# Side-chain replacements in a minibinder against a VOC domain-containing protein

The site on this VOC domain-containing protein mixes an exposed β-strand, hydrophobic side chains and many carboxylates. A binder has to cover the nonpolar surface without stranding the nearby charges away from water. All structures here are modeled, and every binding effect is a prediction drawn from them.

Target sequence: MTERPAHAVIPDRYRYAVIPHIMVDDAAAAIDFYRRAFGAREDFRLDAPGGGILHAEITIGQSALMLGDATVDEAESGAFAAPASLGGGTSVALHVFVPDVDSLAKRAEAAGAEILQPPQDTFHGDRTVILKDPSGHLWVFLTHVEDLSEEELQHRLTTAG

Starting binder, 63 residues: MKRYYSYNADSENAEEVLRFLRYHAMLKLEEALSSGSKNKEWLAHLRELIGQIEEAIEEVRRQ

Here is the predicted structure of the unmutated complex.
Amino acid sequence: MTERPAHAVIPDRYRYAVIPHIMVDDAAAAIDFYRRAFGAREDFRLDAPGGGILHAEITIGQSALMLGDATVDEAESGAFAAPASLGGGTSVALHVFVPDVDSLAKRAEAAGAEILQPPQDTFHGDRTVILKDPSGHLWVFLTHVEDLSEEELQHRLTTAG
Amino acid sequence: MKRYYSYNADSENAEEVLRFLRYHAMLKLEEALSSGSKNKEWLAHLRELIGQIEEAIEEVRRQ
């Protein structure tokens, strides 16, 4: 079987890119949350026979995120579990640089997210919020607020307190 | 008739998006077959989903 040309079916932004694929317990609700809180755009979804989402893709900023309902795809049992099936934890934190973490944090909390670390400045020039979405996935949003010289970084490290 | 997919695309990009949807639907069917699924209803659903997308592709191509 010969491989199709590069422009045939796989979008350019997917080529040689890491595309996160998360599982959730209610993908329709999760897509609504990501739209309201993170400004996501739904690109498409494939439905399961009993309802629920077999596979969906959304865009956040310039990146794709894949997701689906953990219970509807036979082939994805076990290794592809939603956070609730894993005791509420995950091993991945999704990092996104955004223009304004303060307004994002307010929208996300209003939409149902749990704020784990409120927006705060870090010593390396970012303003950062850490949150858990209603599906239990971990997000780190950052606004880069200050470019620091190497000298300034060293100074802050030696005078922290 | 129930449609088992949806998508968002401008009319000029519709076929490209539909071909990518079909690619994903075909991956799901291949995964089920290679794992030895005996769930006939599941396999029939995946085949119907692919057929719906292929019909949409043909419709776009007639434009």
């Amino acid at each position: 079987m010969t491989e199709r040309p590069a422009h045939a079916v796989i979008p350019d932004r997917y080529r040689y890119a890491v595309i996160p694929h998360i599982m959730v317990d209610d993908a329709a609700a999760a897509i609504d949350f990501y739209r309201r809180a993170f400004g996501a755009r739904e690109d498409f979804r494939l439905d399961a026979p009993g309802g629920g989402i077999l596979h969906a893709e959304i865009t956040i900023g310039q990146s794709a995120l894949m997701l689906g309902d953990a219970t509807v795809d036979e082939a994805e049992s076990g290794a592809f579990a939603a956070p609730a099936s894993l005791g509420g934890g995950t091993s991945v934190a999704l990092h996104v640089f955004v223009p304004d973490v303060d307004s994002l944090a307010k929208r996300a909390e209003a939409a149902g997210a749990e704020i784990l670390q409120p927006p705060q400045d870090t010593f390396h020039g970012d303003r950062t919020v850490i949150l858990k979405d209603p599906s239990g996935h971990l997000w780190v949003f950052l606004t880069h607020v200050e470019d620091l010289s190497e000298e300034e970084l060293q100074h802050r490290l030696t005078t922290a307190g | 008739m129930k449609r088992y997919y949806s998508y968002n695309a401008d009319s000029e990009n519709a076929e490209e998006v539909l071909r990518f949807l079909r690619y994903h639907a075909m991956l799901k069917l291949e995964e089920a077959l290679s794992s030895g699924s005996k769930n006939k209803e599941w396999l029939a659903h995946l085949r119907e989903l692919i057929g719906q997308i292929e019909e949409a592709i043909e419709e776009v191509r007639r434009q």

The binder's short strand pairs with the backbone of target Asp43, Arg45 and Asp47. Its first helix covers target Phe44 and reaches Asp73 and Glu76, while its second lies against target Pro49. Each mutant is made from the parent, the best design so far, and every replacement is in the binder.

## Mutant 1

Tyr5 to His with Lys28 to Glu is expected to weaken binding. No reliable pose emerges, and the parent stays. Strand residue Tyr5 only grazes the target, but Lys28, on the first helix, forms salt bridges with target Asp73 and Glu76. Glutamate would probably turn that attraction into repulsion.

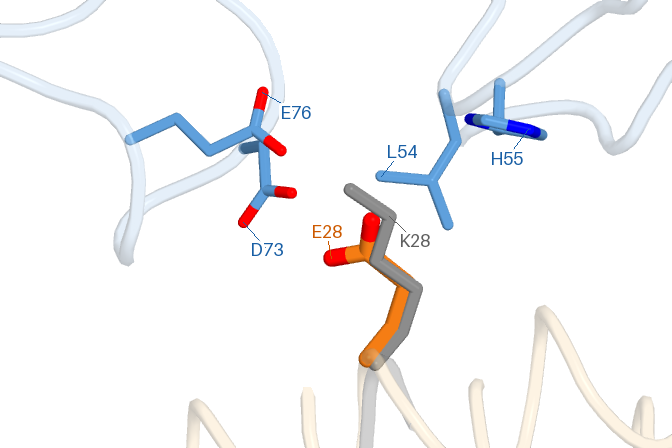
Lys28 to Glu, laid onto the parent's pose, near target Asp73 and Glu76, with the old side chain gray, the new one orange and target residues blue. The close-ups each come from a single predicted structure, whose polar contacts are dashed; the text counts only contacts that most of the models share.

## Mutant 2

With Tyr4 to Arg, Tyr23 to Gly and His45 to Phe, the predicted hold on the target is looser. The mutant cannot be placed confidently and is dropped. Phenylalanine cannot reproduce the hydrogen bond from His45, on the second helix, to the target Asp47 backbone. Glycine gives up packing on target Val9 and Ile10 and may destabilize the first helix.

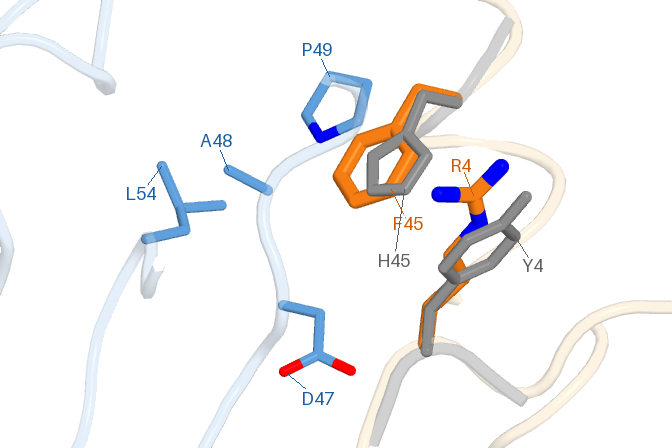
His45 to Phe and Tyr4 to Arg beside target Asp47, Ala48 and Pro49.

## Mutant 3

Applied together, Arg3 to Lys, Tyr4 to Trp, Ser6 to Trp and Leu46 to Asp are predicted to be neutral for binding. The parent is retained. Both tryptophans keep the backbone hydrogen bonds to target Asp47 and Arg45, which need no particular side chain. Their new packing on target Pro49, Glu42 and Phe44 may be offset by binder Trp42 losing contact with target Asp73 and Glu74.

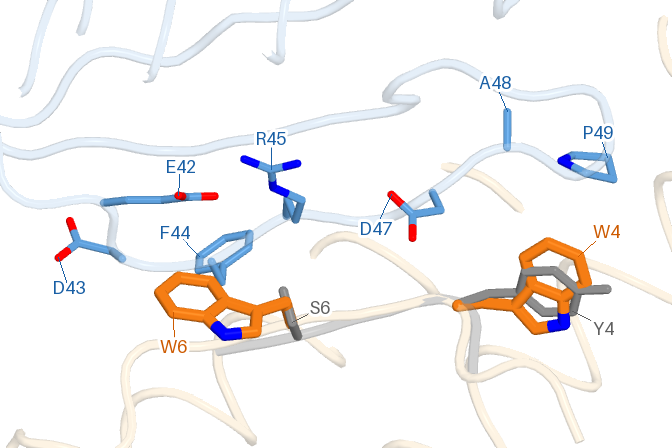
Tyr4 to Trp and Ser6 to Trp along target residues Glu42 to Pro49.

## Mutant 4

Combining Tyr5 to Asn, Leu21 to Phe, His24 to Tyr and His45 to Trp compromises predicted affinity. No dependable pose is found, so the parent stands. Leu21 packs on target Phe44 and Leu46, and His24 hydrogen-bonds to target Glu57. Larger rings may crowd these first-helix positions, although no single replacement can be blamed.

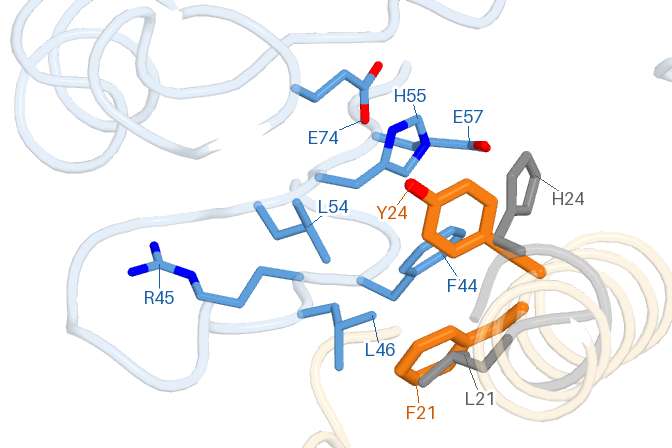
His24 to Tyr and Leu21 to Phe facing target Phe44, Leu46, His55 and Glu57.

## Mutant 5

The computed binding outcome for Met26 to Gln and Trp42 to Tyr, relative to the parent, is a gain. Both are carried forward. Position 26 has no persistent target contact in either form. On the second helix, Tyr42 gives up tryptophan's contact with target Leu54, keeps the packing on Pro49 and Glu74, and adds a hydrogen bond to Asp73. A ring tipped with a hydroxyl plausibly suits this acidic loop.

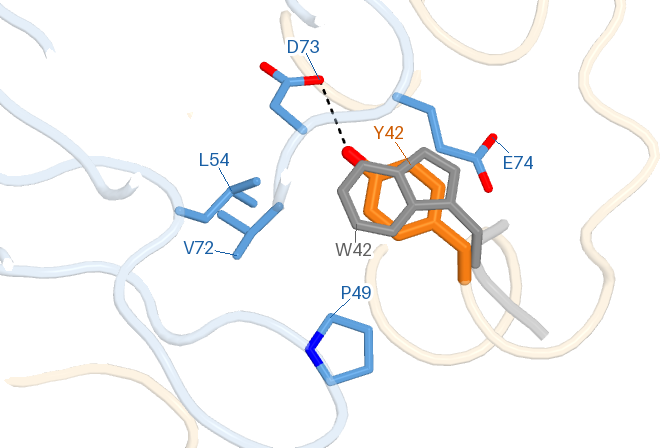
Trp42 to Tyr among target Pro49, Leu54, Asp73 and Glu74.

## Mutant 6

Should Tyr23 to His and Tyr42 to His be made, recognition of the target is predicted to deteriorate. Neither is kept. His23 only brushes target Val9 and Ile10, and His42 loses the bond to target Asp73 and the packing on Pro49 and Glu74. The smaller rings appear too short to reach their partners.

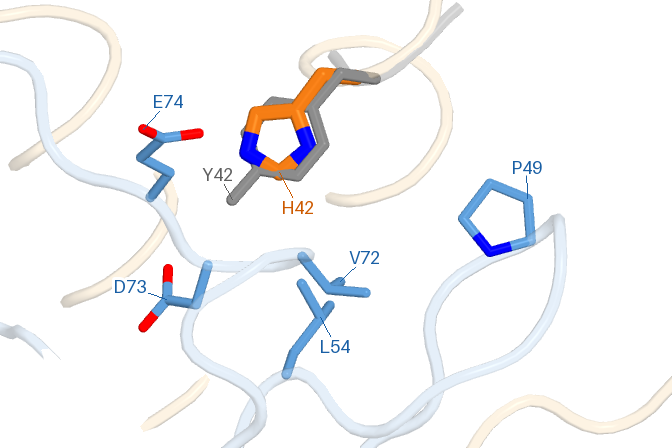
Tyr42 to His near target Pro49, Asp73 and Glu74.

## Mutant 7

Tyr4 to Asn, Arg19 to Tyr and His24 to Ala are expected to leave binding essentially unchanged, and the parent stays. Asn4 preserves the backbone bond to target Asp47. Ala24 still touches target Phe44 but loses the hydrogen bond to Glu57, while Tyr19 gains packing on target Arg4 and Val9. Either these effects cancel or the histidine's bond contributes little.

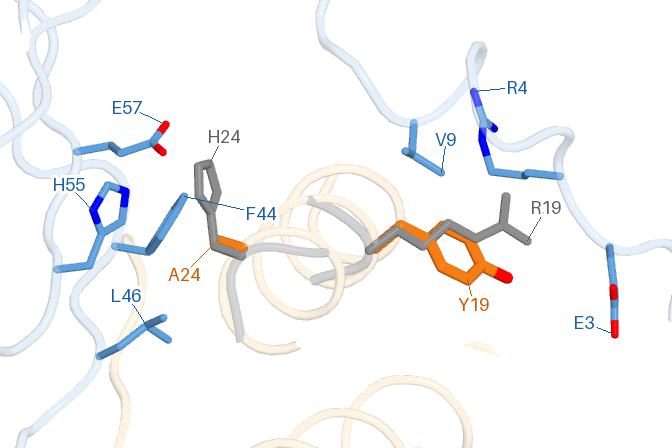
His24 to Ala and Arg19 to Tyr with target Arg4, Val9, Phe44 and Glu57.

## Mutant 8

With Tyr5 to Ile, Asn39 to Lys and Tyr42 to Glu, the modeled grip is looser. The mutant has no trustworthy pose and is discarded. Glu42 would put a carboxylate beside target Asp73 and Glu74 in place of a hydrogen-bond donor. That is a likely cost, and a lysine at nearby loop position 39 does not rescue it.

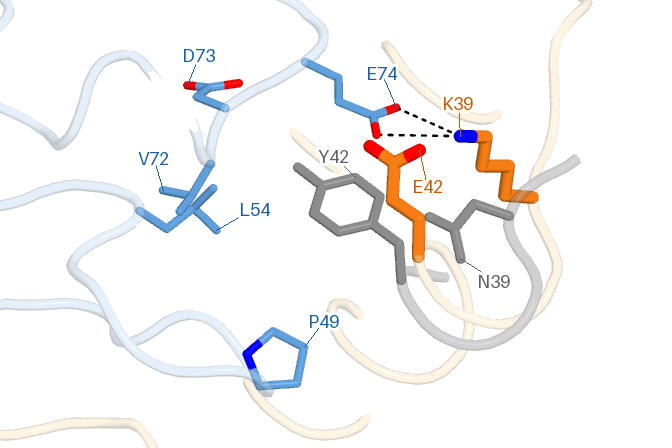
Tyr42 to Glu and Asn39 to Lys beside target Asp73 and Glu74.

## Mutant 9

As a set, Glu16 to Asp, Leu21 to Val, Lys28 to Leu and Leu46 to Glu are predicted to be detrimental to binding. The pose is uncertain, and the parent remains. Positions 16 and 46 have only marginal contacts in the parent. Leu28 cannot form salt bridges with target Asp73 and Glu76, and β-branched Val21 may strain the helix over target Phe44.

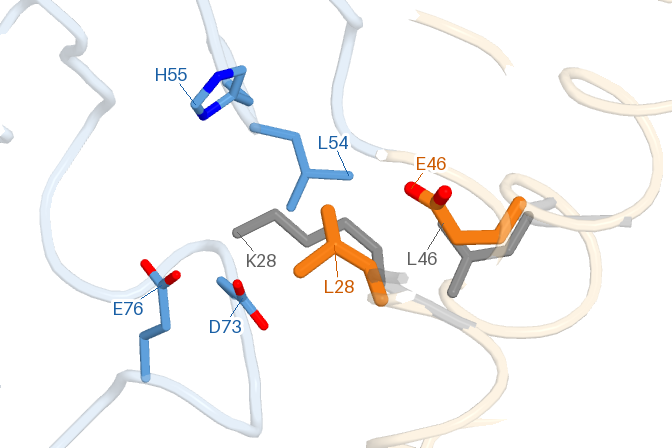
Lys28 to Leu and Leu46 to Glu, laid onto the parent's pose, near target Leu54, Asp73 and Glu76.

## Mutant 10

Introducing Glu16 to Leu, Val17 to Leu and Ser37 to Asp lowers computed affinity, so none is adopted. The first-helix leucines gain packing on target Val9 and Phe44. However, Asp37 loses serine's hydrogen bond to target Glu74, and binder Asn8 loses its bond to the target Glu42 backbone. The added nonpolar contact apparently does not compensate.

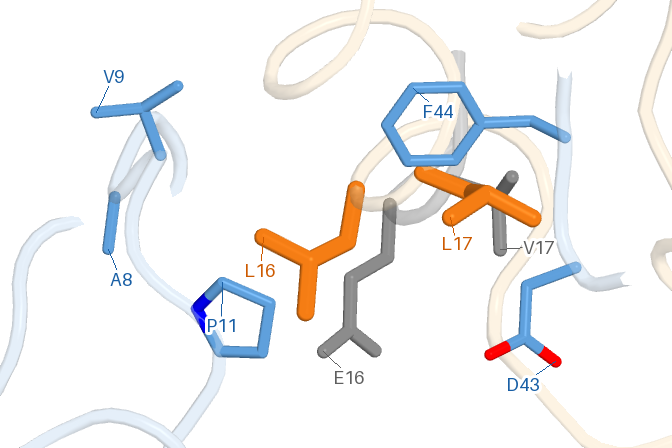
Glu16 to Leu and Val17 to Leu against target Val9 and Phe44.

## Mutant 11

For Tyr5 to Gln, Lys28 to Tyr and Tyr42 to Phe, the predicted result against the parent is a loss. The parent is kept. Tyr28 packs broadly on target Leu46, Leu54, His55 and Asp73 and bonds to the Leu54 backbone, but the salt bridges disappear. Phe42 lacks the hydroxyl that bonds to target Asp73. Polar pairing with the acidic loop seems to matter more than extra packing.

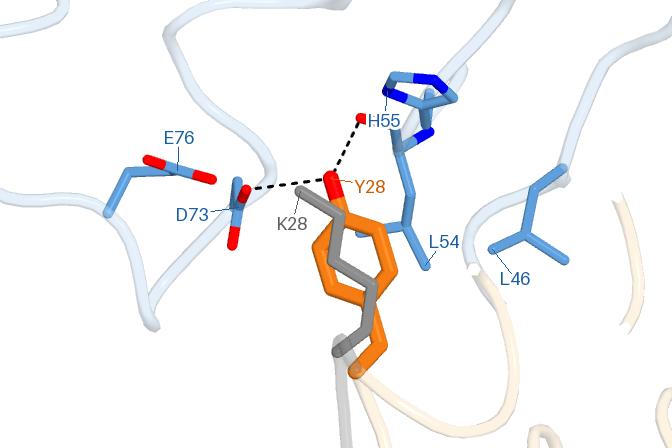
Lys28 to Tyr among target Leu46, Leu54, His55, Asp73 and Glu76.

## Mutant 12

Should Asp10 to Glu, Phe20 to Arg, Leu21 to Ala and Tyr23 to Phe be made, recognition is predicted to improve greatly. All four enter the parent.

Like phenylalanine, Arg20 packs on target Pro11, Tyr14 and Phe44, but it also forms salt bridges with Asp43 and Glu57, despite lying near target Arg13. Its long stem and charged tip plausibly suit a nonpolar patch bordered by acids. Ala21 keeps contact with target Phe44 and releases Leu46, perhaps letting the helix settle. Phe23 shifts to target Tyr14, and Glu10 makes no lasting contact. The individual contributions are not separated.

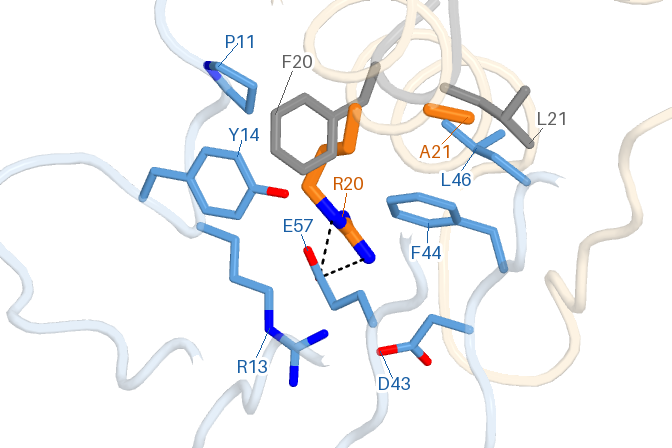
Phe20 to Arg and Leu21 to Ala with target Tyr14, Asp43, Phe44 and Glu57.

## Mutant 13

Glu16 to Asn, Val17 to Phe, Asn39 to Lys and Leu49 to Ile are expected to weaken binding sharply. The parent stands. Phe17 packs on target Asp43 as well as Phe44, and its bulk may explain a shift in the pose. Lys39 loses asparagine's hydrogen bond to target Glu74 without forming a salt bridge. On the second helix, Ile49 scarcely reaches target Leu46, which leucine packs against.

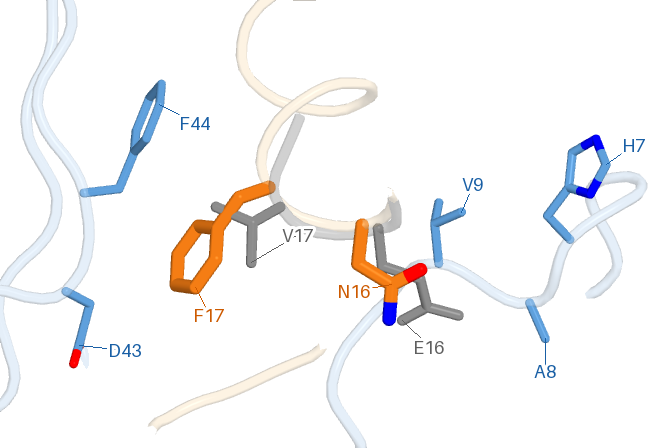
Val17 to Phe and Glu16 to Asn, with the parent laid onto the new pose, near target Val9, Asp43 and Phe44.

## Mutant 14

With Arg20 to Gln, Glu31 to Asp and Asn39 to Gly, the computed hold is looser, and the mutant is set aside. Gln20 retains packing on target Pro11, Tyr14 and Phe44 but has no charge to pair with Asp43 and Glu57. Gly39 loses the bond to target Glu74. These losses probably outweigh any relief from withdrawing the acid at position 31 from target Asp73 and Glu76.

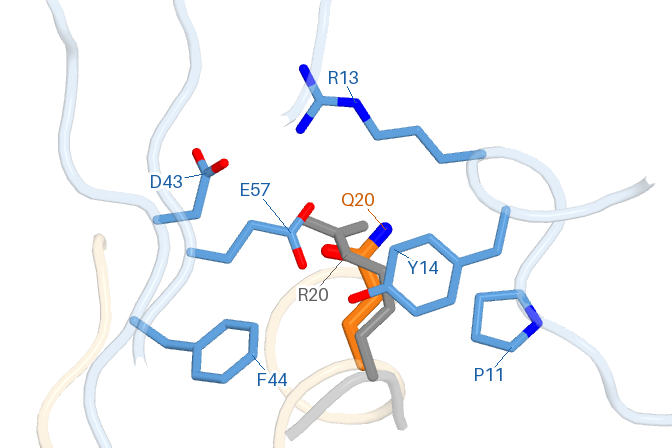
Arg20 to Gln near target Tyr14, Asp43, Phe44 and Glu57.

## Mutant 15

Together, Tyr5 to Phe, His24 to Gln and Glu30 to Asp are predicted to benefit binding. This mutant becomes the parent. Phe5 packs on target Leu46, which tyrosine only grazed, and position 30 stays off the interface. Gln24 keeps only packing on target His55, giving up histidine's hydrogen bonds to Tyr14 and His55, while binder Arg20 now bonds to target Tyr14. The new nonpolar contact may help, but the contacts do not fully explain the gain.

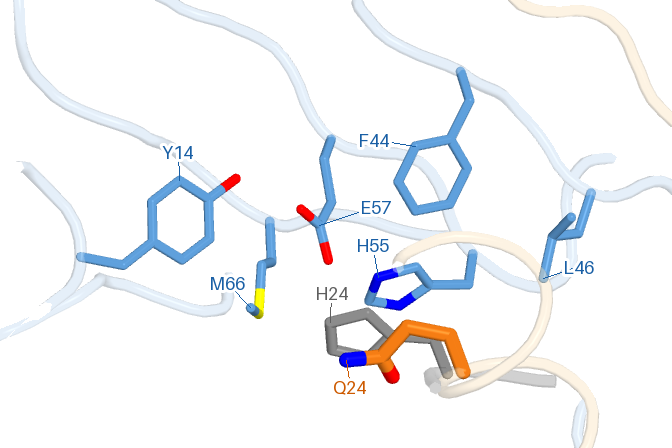
His24 to Gln near target Tyr14, Phe44, His55 and Met66.

## Mutant 16

Pairing Ser6 to Lys with Arg19 to Lys spares predicted affinity without raising it, so the parent stays. Lys6 keeps the backbone bond to target Arg45 and packs on that residue, while position 19 remains peripheral. As with tryptophan earlier, the strand pairing appears indifferent to the side chain at position 6.

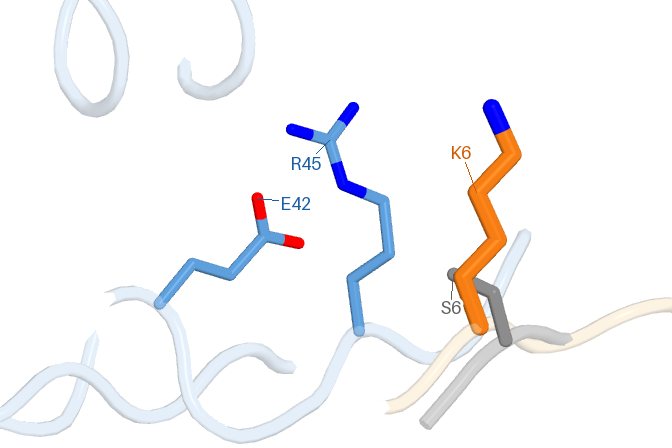
Ser6 to Lys beside target Glu42 and Arg45.

## Mutant 17

The modeled binding outcome for Ala21 to Ile and Leu49 to Phe is a large loss relative to the parent. Neither is retained. Ile21 adds packing on target Leu46, and Phe49 adds packing on target Asp47. Meanwhile, binder Arg20 loses its bond to target Tyr14, and binder His45 leaves target Ala48. Two larger side chains converging on target Leu46 may wedge the helices out of position.

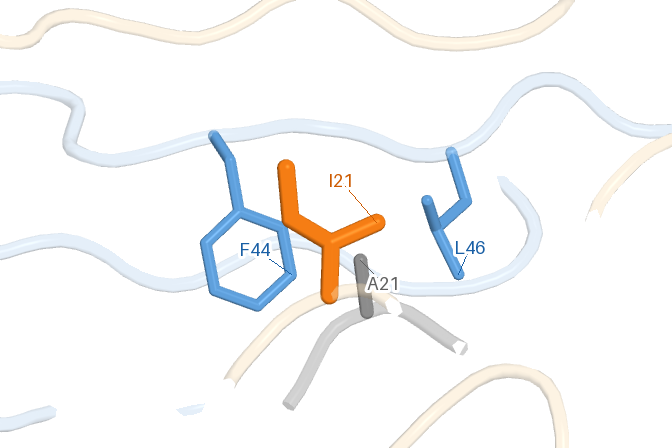
Ala21 to Ile against target Phe44 and Leu46.

## Mutant 18

Should Arg20 to Tyr, Gln24 to Tyr and Lys28 to Ala be made, recognition is expected to deteriorate severely. The parent is kept. The tyrosines add packing on target Ile10 and Leu46, but Tyr20 forms no salt bridges with target Asp43 and Glu57, and Ala28 loses contact with the target. Removing both positive charges from this acidic surface is the likeliest cause.

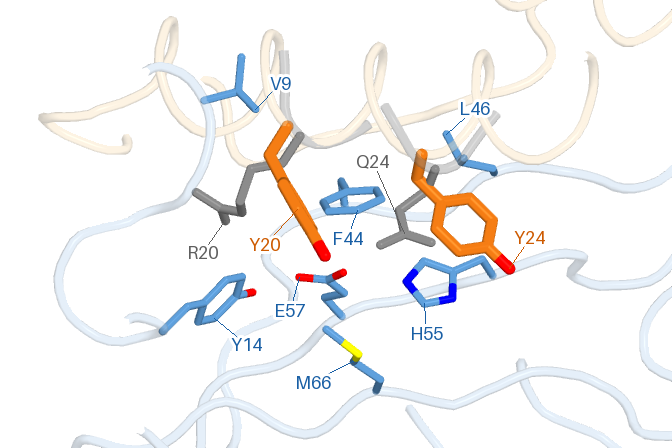
Arg20 to Tyr and Gln24 to Tyr near target Tyr14, Phe44, Leu46, His55 and Glu57.

## The final design

Mutant 15 is the best overall and carries the replacements of mutants 5 and 12 along with its own. Its interface is modeled with confidence, and its predicted binding is far better than that of the starting design.

Final sequence: MKRYFSYNAESENAEEVLRRARFQAQLKLDEALSSGSKNKEYLAHLRELIGQIEEAIEEVRRQ

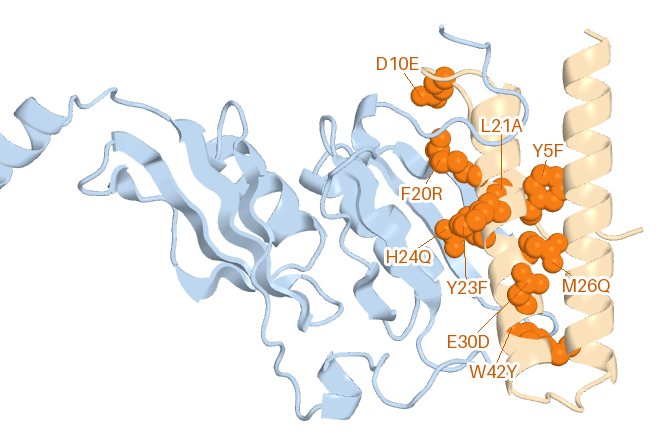
The final complex, with the target pale blue, the binder pale orange and side chains that differ from the start as orange spheres.

## What the target wants from a binder

Because every mutant combines replacements, the preferences at single positions are inferences. The predictions favor positive charge at two points on the binder's first helix: Arg20 for target Asp43 and Glu57, and Lys28 for target Asp73 and Glu76. They also favor neutral hydrogen-bond donors at the acidic loop, with binder Tyr42 reaching target Asp73 and binder Asn39 reaching target Glu74. Binder His45 anchors the second helix to the target Asp47 backbone.

Around target Phe44 and Leu46, the models prefer a close fit from binder Phe5, Val17, Ala21 and Leu49, with a modest side chain such as glutamine at position 24. Binder positions 4, 6 and 8 pair through the backbone, and the first two accept varied side chains.

The predictions argue against removing either positive charge, placing acids at binder positions 28 or 42, and adding bulk at 17, 21, 24 or 49. At this site, extra packing repeatedly fails to make up for lost salt bridges and hydrogen bonds.